Target, a DUF5626 domain-containing protein from Lentilactobacillus hilgardii: MMNKSALILTASLILGFGMGTTTTSSQAASWHKGTPAALKGVWRTHRDKIATKTYEYYILKIKGTKIHDISVESHQGSITEDVGPMYVHNVHYRYRGNHTYQIKAKNDIGNTAMQLRIRWINRYKIRTYMNNGNHWVGGNYYR

Starting design, a 68-residue minibinder: MKRIYKLTVNDEEIAEIWQTEDNRVFIVTEKKGKKYIFELTEKETIRFFGGPSFKLLREWIKEKVKNA

Backbone model:
Amino acid sequence: MMNKSALILTASLILGFGMGTTTTSSQAASWHKGTPAALKGVWRTHRDKIATKTYEYYILKIKGTKIHDISVESHQGSITEDVGPMYVHNVHYRYRGNHTYQIKAKNDIGNTAMQLRIRWINRYKIRTYMNNGNHWVGGNYYR
Amino acid sequence: MKRIYKLTVNDEEIAEIWQTEDNRVFIVTEKKGKKYIFELTEKETIRFFGGPSFKLLREWIKEKVKNA
């Protein structure tokens, strides 16, 4: 059984043969544009009860250079979907070891710079971490 | 200025999120017939958007209206 994380070829590595992988970005901690291959896909949180017979969860889509949440509310079985709180573009990442990626991006809301860490726990679970001062706050996402 | 999102619970709108062209963000809400408008700081915007859920925003709105 092969370790698939060791065989992940980023699109930039494959697309970098030739002139697109210039060494002009020769800094040791260069950011990679896009989202890590191991994290790409569709993930969801567990349901939280937010009112009587009302639950919410979030669907997180990681693809290309975007990370987008969809907010899902269930009220007495009826489903409503809308834009969620994590809605970022221009994603860049770098690997930090221990299956953890540092992510930087821009929020569509407020056009604010954002950084977070995402840890790959296994093929079915990731955990996000946000830095809000001296504390990291995160969420669990499953597929 | 443009509305970018409606926050609802049980199909009842509890707040709207508005954004100006220069990326200032406002929360507009109504309780008991009275309208409230709160501008978010950059730190609050980062705290409430880009996180794992709208729970913090909902709690913040309740506190702001209560203390207004």
């Amino acid at each position: 059984m092969m370790n698939k994380s060791a065989l992940i070829l980023t699109a930039s590595l494959i697309l970098g043969f030739g002139m697109g992988t210039t060494t002009t970005s020769s800094q040791a901690a260069s950011w990679h544009k896009g989202t890590p291959a191991a994290l790409k896909g569709v993930w969801r949180t567990h349901r939280d009860k937010i009112a009587t017979k009302t639950y919410e969860y979030y669907i997180l889509k990681i693809k290309g250079t975007k990370i987008h949440d969809i907010s899902v509310e269930s009220h007495q079985g009826s489903i409503t979907e809308d834009v969620g709180p994590m809605y970022v573009h221009n994603v860049h990442y770098r690997y930090r070891g221990n299956h953890t990626y540092q992510i930087k991006a821009k929020n569509d809301i407020g056009n604010t710079a954002m950084q977070l860490r995402i840890r790959w726990i296994n093929r079915y679970k990731i955990r996000t971490y946000m830095n809000n001062g001296n504390h990291w706050v995160g969420g669990n996402y499953y597929r | 200025m443009k509305r970018i999102y409606k926050l609802t619970v049980n199909d009842e709108e509890i707040a709207e999120i508005w954004q100006t062209e220069d990326n200032r963000v406002f929360i507009v809400t109504e309780k008991k017939g009275k309208k409230y408008i709160f501008e978010l700081t950059e730190k609050e915007t980062i705290r409430f958007f880009g996180g794992p859920s709208f729970k913090l925003l909902r709690e913040w709105i309740k506190e702001k209206v209560k203390n207004a």

The site lay across several target strands and neighbouring loops. Binder I4, Q19, V25, T45 and F49 gathered around target I109, a hydrophobic loop residue. Binder Y5 rested on target D82 and V83, while binder F54 covered target G84 and P85 and made a backbone hydrogen bond to target Y58. Binder R58 formed a salt bridge with target E56. Nothing here was measured; all structures and outcomes were computed.

Each design was made from, and compared with, the parent sequence, meaning the best one up to that point. Substitutions always refer to the binder.

The first design combined I4→P and N23→E. Binder I4 had touched target I109, and binder N23 had lain against target G110 and N111. The design ranked far worse and could not be placed reliably on the target. Proline may have disrupted the first strand, since it lacks a backbone NH, though the new charge could also have contributed.

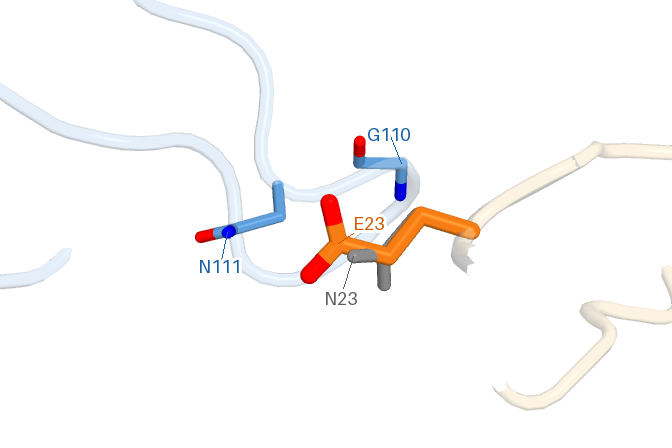
N23→E laid onto the parent's pose near target G110 and N111, with the old side chain gray, the new one orange and target residues blue. Only one of the repeated predictions is pictured each time, with dashes for its possible hydrogen bonds; the discussion ignores those that don't recur across predictions.

Y5→F, G50→P and R58→G changed the residues that met target D82 and V83, hydrogen-bonded to the target P85 backbone, and paired with target E56, respectively. Together they ranked worse, leaving the binding mode uncertain. Proline cannot donate that hydrogen bond and glycine cannot form a salt bridge, so either loss could have been responsible.

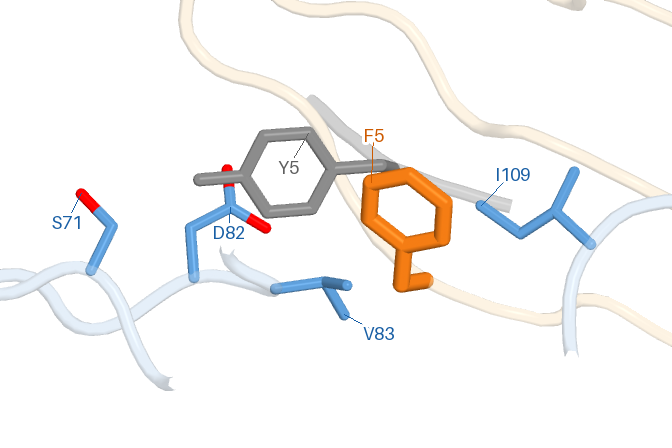
Y5→F with target S71, D82, V83 and I109.

I4→F and K6→R altered the first strand, where isoleucine had contacted target I109 and lysine had only grazed target D82. This design ranked far better and became the parent sequence. Binder F4 merely brushed target D82, but binder R6 made a backbone hydrogen bond to it, and binder D11 gained hydrogen bonds and packing with target T52. The strand and following loop may have settled more favorably, though neither substitution could be credited alone.

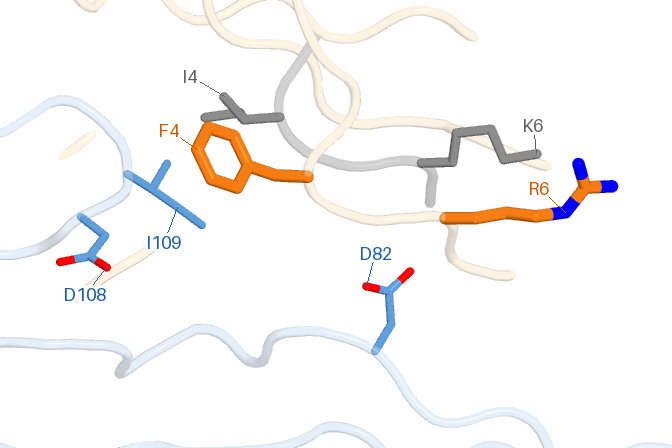
I4→F and K6→R with target D82, D108 and I109.

Next came F4→Y, D11→S and F54→H, at positions that had touched target D82 lightly, target T52, and target Y58, G84 and P85, respectively. The result ranked far worse. Binder Y4 reached target I109 and binder H54 kept most of the old contacts, but binder S11 lost target T52 and only skimmed target H75. Losing the aspartate's hydrogen bonds was a plausible cause, as was the more polar ring at position 54.

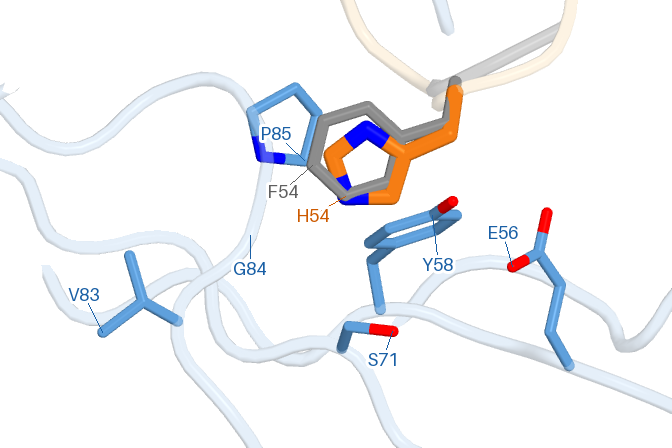
F54→H with target Y58, G84 and P85.

Y5→L, P52→E and S53→T replaced a tyrosine on target D82 and V83, a proline on target V137, G138 and G139, and a serine on target Y58. The combination ranked worse. Binder L5 kept target V83, binder T53 kept target Y58, and binder E52 held only target G139, adding a hydrogen bond. Binder F4 gained packing while binder T45 lost target I109. A flexible, charged glutamate may have suited the proline's niche poorly.

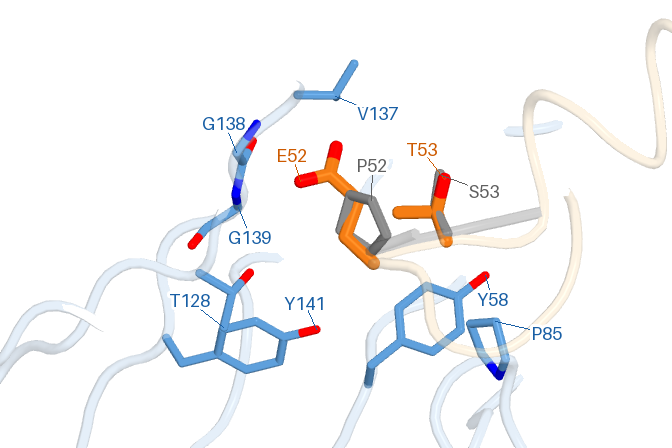
P52→E and S53→T with target Y58, V137, G138 and G139.

F4→W and L7→F enlarged two strand residues, the first in faint contact with target D82 and the second without a steady partner. The design ranked about the same and was not kept. Binder W4 lay on target D108 and I109, and binder F7 grazed target E73. That gain was perhaps offset, since binder Q19 lost its hydrogen bond to target D108 and binder T45 left target I109.

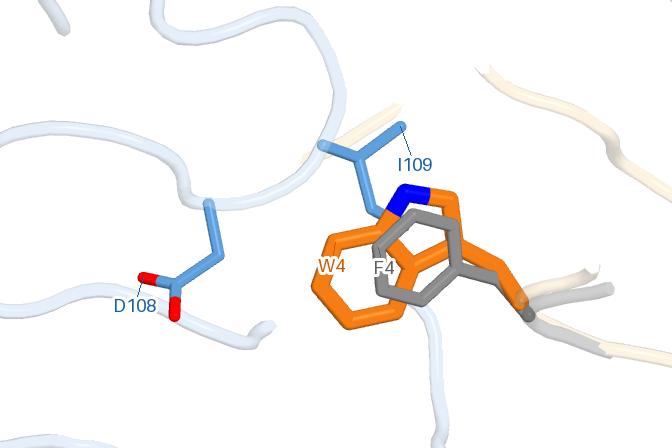
F4→W beside target D108 and I109.

In the first helix, T45→Y replaced a contact with target I109, and G50→Y a glycine close to target P85, M114 and M130. This pair ranked far worse, and no dependable complex emerged. The helix probably sat too near the target to accommodate one or both rings.

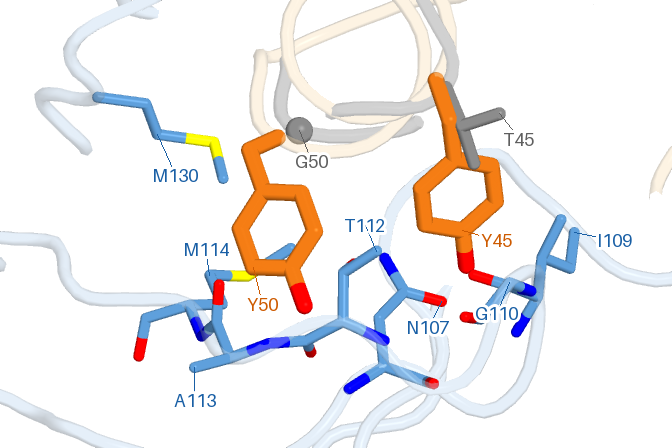
G50→Y and T45→Y laid onto the parent's pose near target I109, M114 and M130.

Q19→Y, F49→W and F54→W came together. Binder Q19 had hydrogen-bonded to the backbone of target D108 and G110, binder F49 had spanned target P85 and I109, and binder F54 had covered target Y58, G84 and P85. The design ranked far worse, with its placement unresolved. Larger rings may have crowded these surfaces, and the glutamine's amide was gone too.

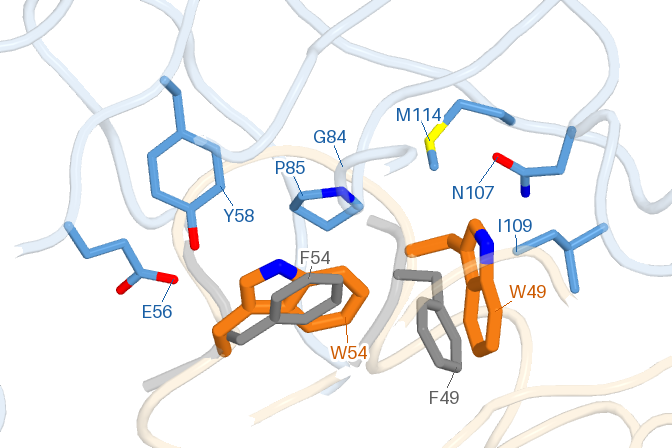
F54→W and F49→W with target Y58, P85, N107 and I109.

P52→T alone changed the proline lying along target V137, G138 and G139. The ranking hardly moved, and the parent sequence stayed. Threonine retained only target G139, suggesting that the proline's wider contact was dispensable when its replacement was small and neutral.

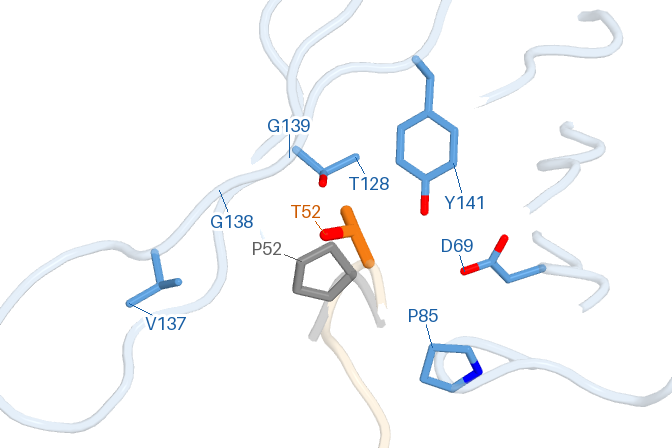
P52→T with target V137, G138, G139 and Y141.

V9→A shortened a side chain just within reach of target I50, while S53→I enlarged one resting on target Y58. These ranked far worse and gave no trustworthy arrangement of the two chains. Isoleucine may have been too bulky for the loop, or alanine may have weakened the binder's strand.

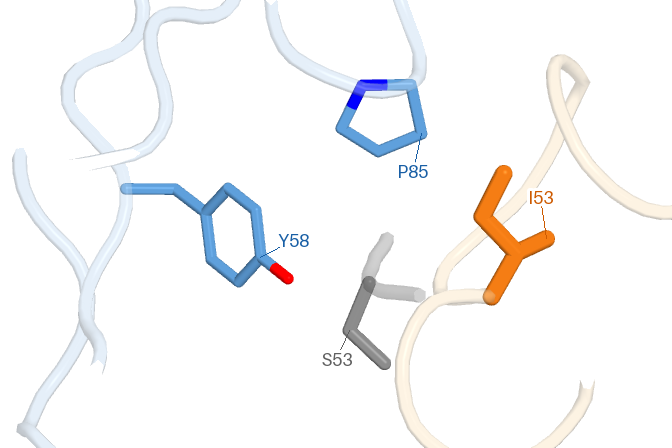
S53→I laid onto the parent's pose beside target Y58 and P85.

F49→L and L56→V trimmed two helical residues. The phenylalanine had contacted target P85 and I109, with a backbone hydrogen bond to target N107; the leucine had scarcely met target N132. The design ranked far worse and had no clear position on the target. Loss of the aromatic ring seemed the likelier cause, although valine is also a poorer helix former.

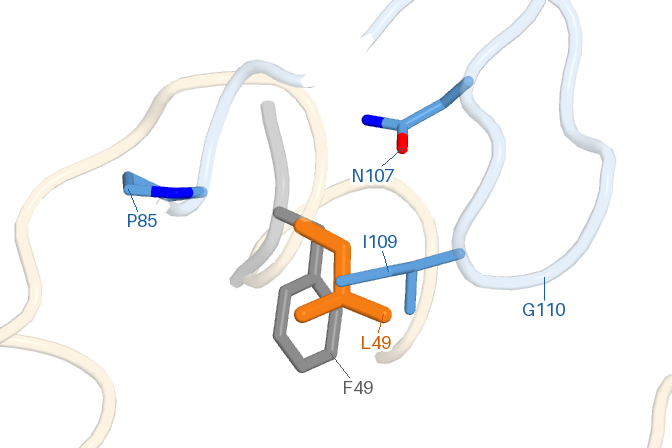
F49→L laid onto the parent's pose near target P85, N107 and I109.

T45→I and G51→S changed a threonine against target I109 and a glycine lightly touching target P85, M86 and M130. The design ranked better, and both were carried forward. Binder I45 covered target I109 and G110, binder S51 remained a light contact, and binder R58 gained a salt bridge to target E73. The added packing, the salt bridge or a less flexible loop could each have helped.

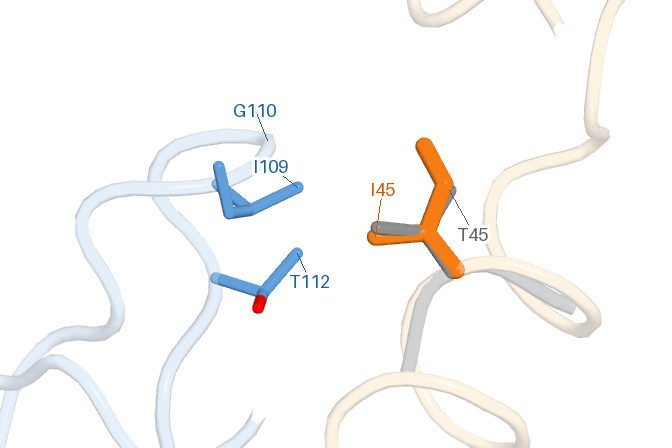
T45→I with target I109, G110 and T112.

R47→D reversed the charge of a helical residue that had leaned on target N132. It ranked worse than the parent sequence. Aspartate hardly reached target N132 and G133, and target E73 lost both its backbone hydrogen bond with binder T8 and its salt bridge with binder R58. The shorter, acidic side chain may have shifted how the whole binder sat.

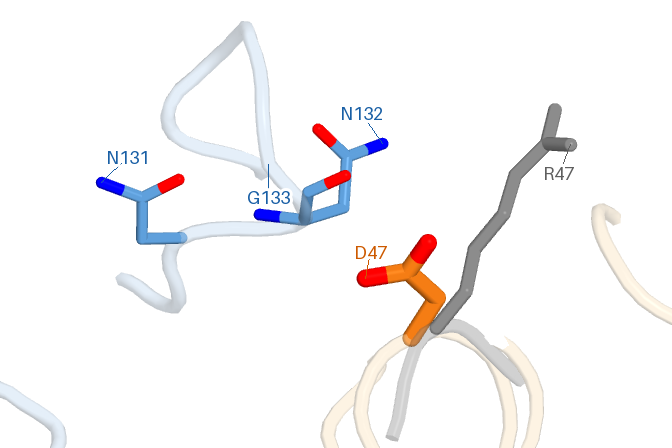
R47→D with target N131, N132 and G133.

F54→L removed the ring over target G84 and P85. This design ranked worse. Leucine kept the backbone hydrogen bond to target Y58 and the contact with target P85 but lost target G84, and binder Y5 came away from target I109. A flat ring probably covered the glycine and proline better than a branched chain could.

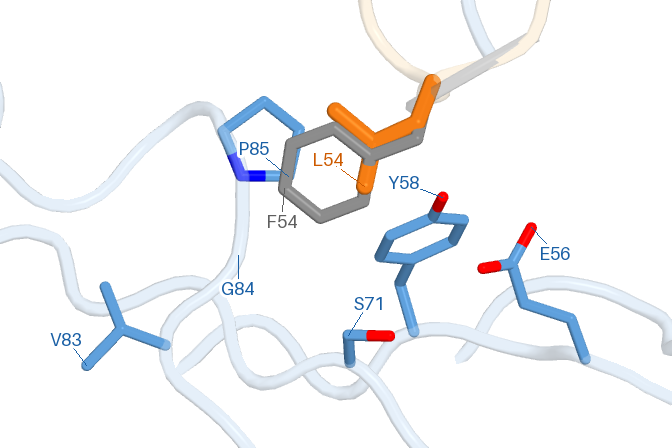
F54→L with target Y58, V83, G84 and P85.

I45→N put a polar residue where isoleucine had met target I109 and G110. It ranked level with the parent sequence, which was retained. Asparagine only brushed target G110 and T112, so hydrophobic packing here appeared to matter little, and was a doubtful explanation for the earlier gain from T45→I with G51→S.

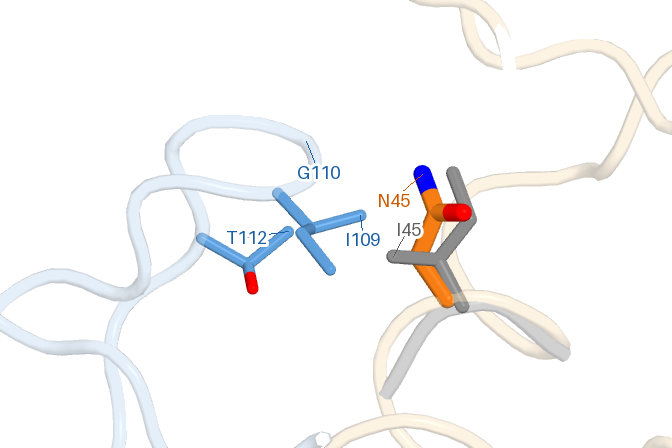
I45→N with target I109, G110 and T112.

Y5→L, now on its own, replaced a tyrosine touching target D82, V83 and I109. The design ranked better and took over as the parent sequence. Leucine kept only target V83, but binder R3 gained a salt bridge to target D82 and binder F4 settled onto target V83 and D108. The smaller side chain may have let its neighbours approach, outweighing the lost bonds from binder F49 to target N107 and binder R58 to target E73.

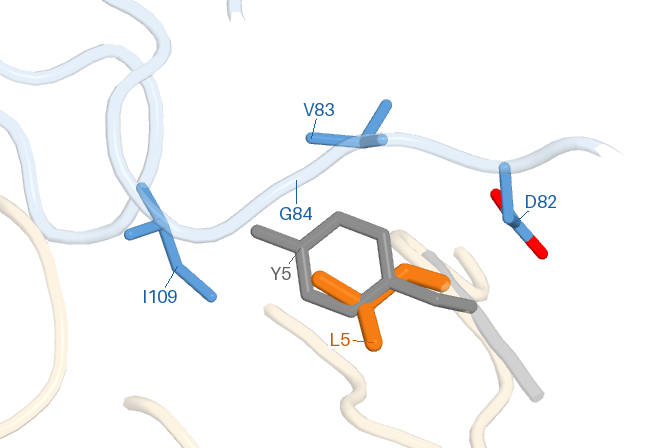
Y5→L with target D82, V83, G84 and I109.

F4→M, E13→M and S53→T followed. Binder F4 had rested on target V83, D108 and I109, binder E13 had no lasting target contact, and binder S53 had touched target Y58. The set ranked better, and all were kept. Binder M4 contacted just target I109, binder M13 stayed off the interface, binder T53 remained on target Y58, and binder F49 regained its backbone hydrogen bond to target N107. The contacts did not single out a cause. With Y5→L and S53→T now both accepted, P52→E became the likeliest liability in the earlier design containing them.

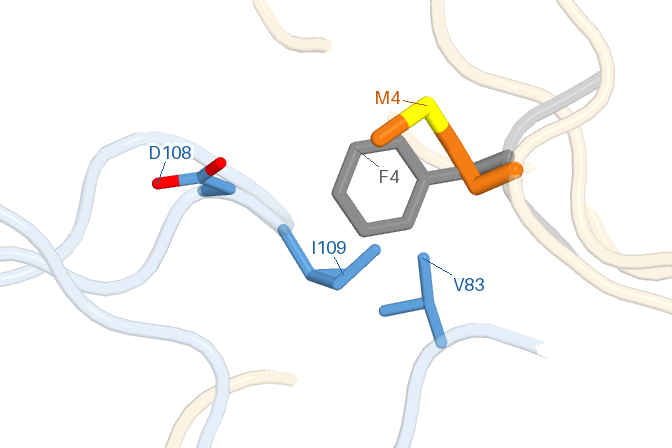
F4→M with target V83, D108 and I109.

R6→Y replaced an arginine that had a salt bridge to target E73 and a backbone hydrogen bond to target D82. The ranking was essentially unchanged, so arginine stayed. Tyrosine preserved the backbone bond, and binder R58 paired with target E73 instead, which may have compensated.

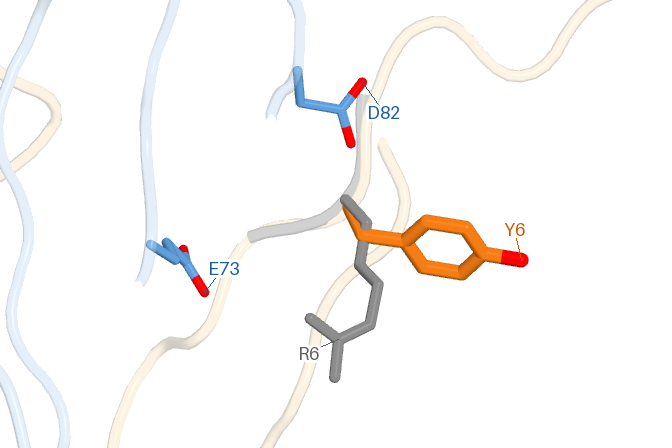
R6→Y with target E73 and D82.

The best design overall carried I4→M, Y5→L, K6→R, E13→M, T45→I, G51→S and S53→T. It ranked far better than the start, and its interface was predicted with confidence.

Final sequence: MKRMLRLTVNDEMIAEIWQTEDNRVFIVTEKKGKKYIFELTEKEIIRFFGSPTFKLLREWIKEKVKNA

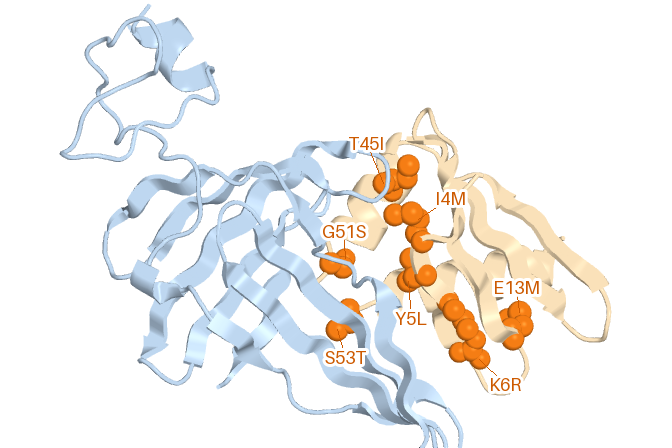
The final complex, with the target pale blue, the binder pale orange and side chains that differ from the start as orange spheres.

The predictions favored a binder that surrounded target I109 with hydrophobic side chains, here M4, V25, I45 and F49, while binder Q19 hydrogen-bonded to the adjoining target backbone. They preferred phenylalanine to leucine at binder position 54, over target G84 and P85, and leucine to tyrosine at position 5, against target V83. Polar contacts completed the modelled interface: binder D11 with target T52, binder R6 and T8 with target E73, and binder R58 with target E56. Binder positions 4, 6, 45 and 52 allowed some variety, and position 53 suited serine or threonine.

Aspartate at binder position 47 was disfavored on its own. Other changes to avoid were inferred only from combined substitutions: proline at 4 or 50, bulky residues at 50 or 53, larger rings at 49 and 54, glutamate at 52, and loss of binder D11, Q19, F49 or R58.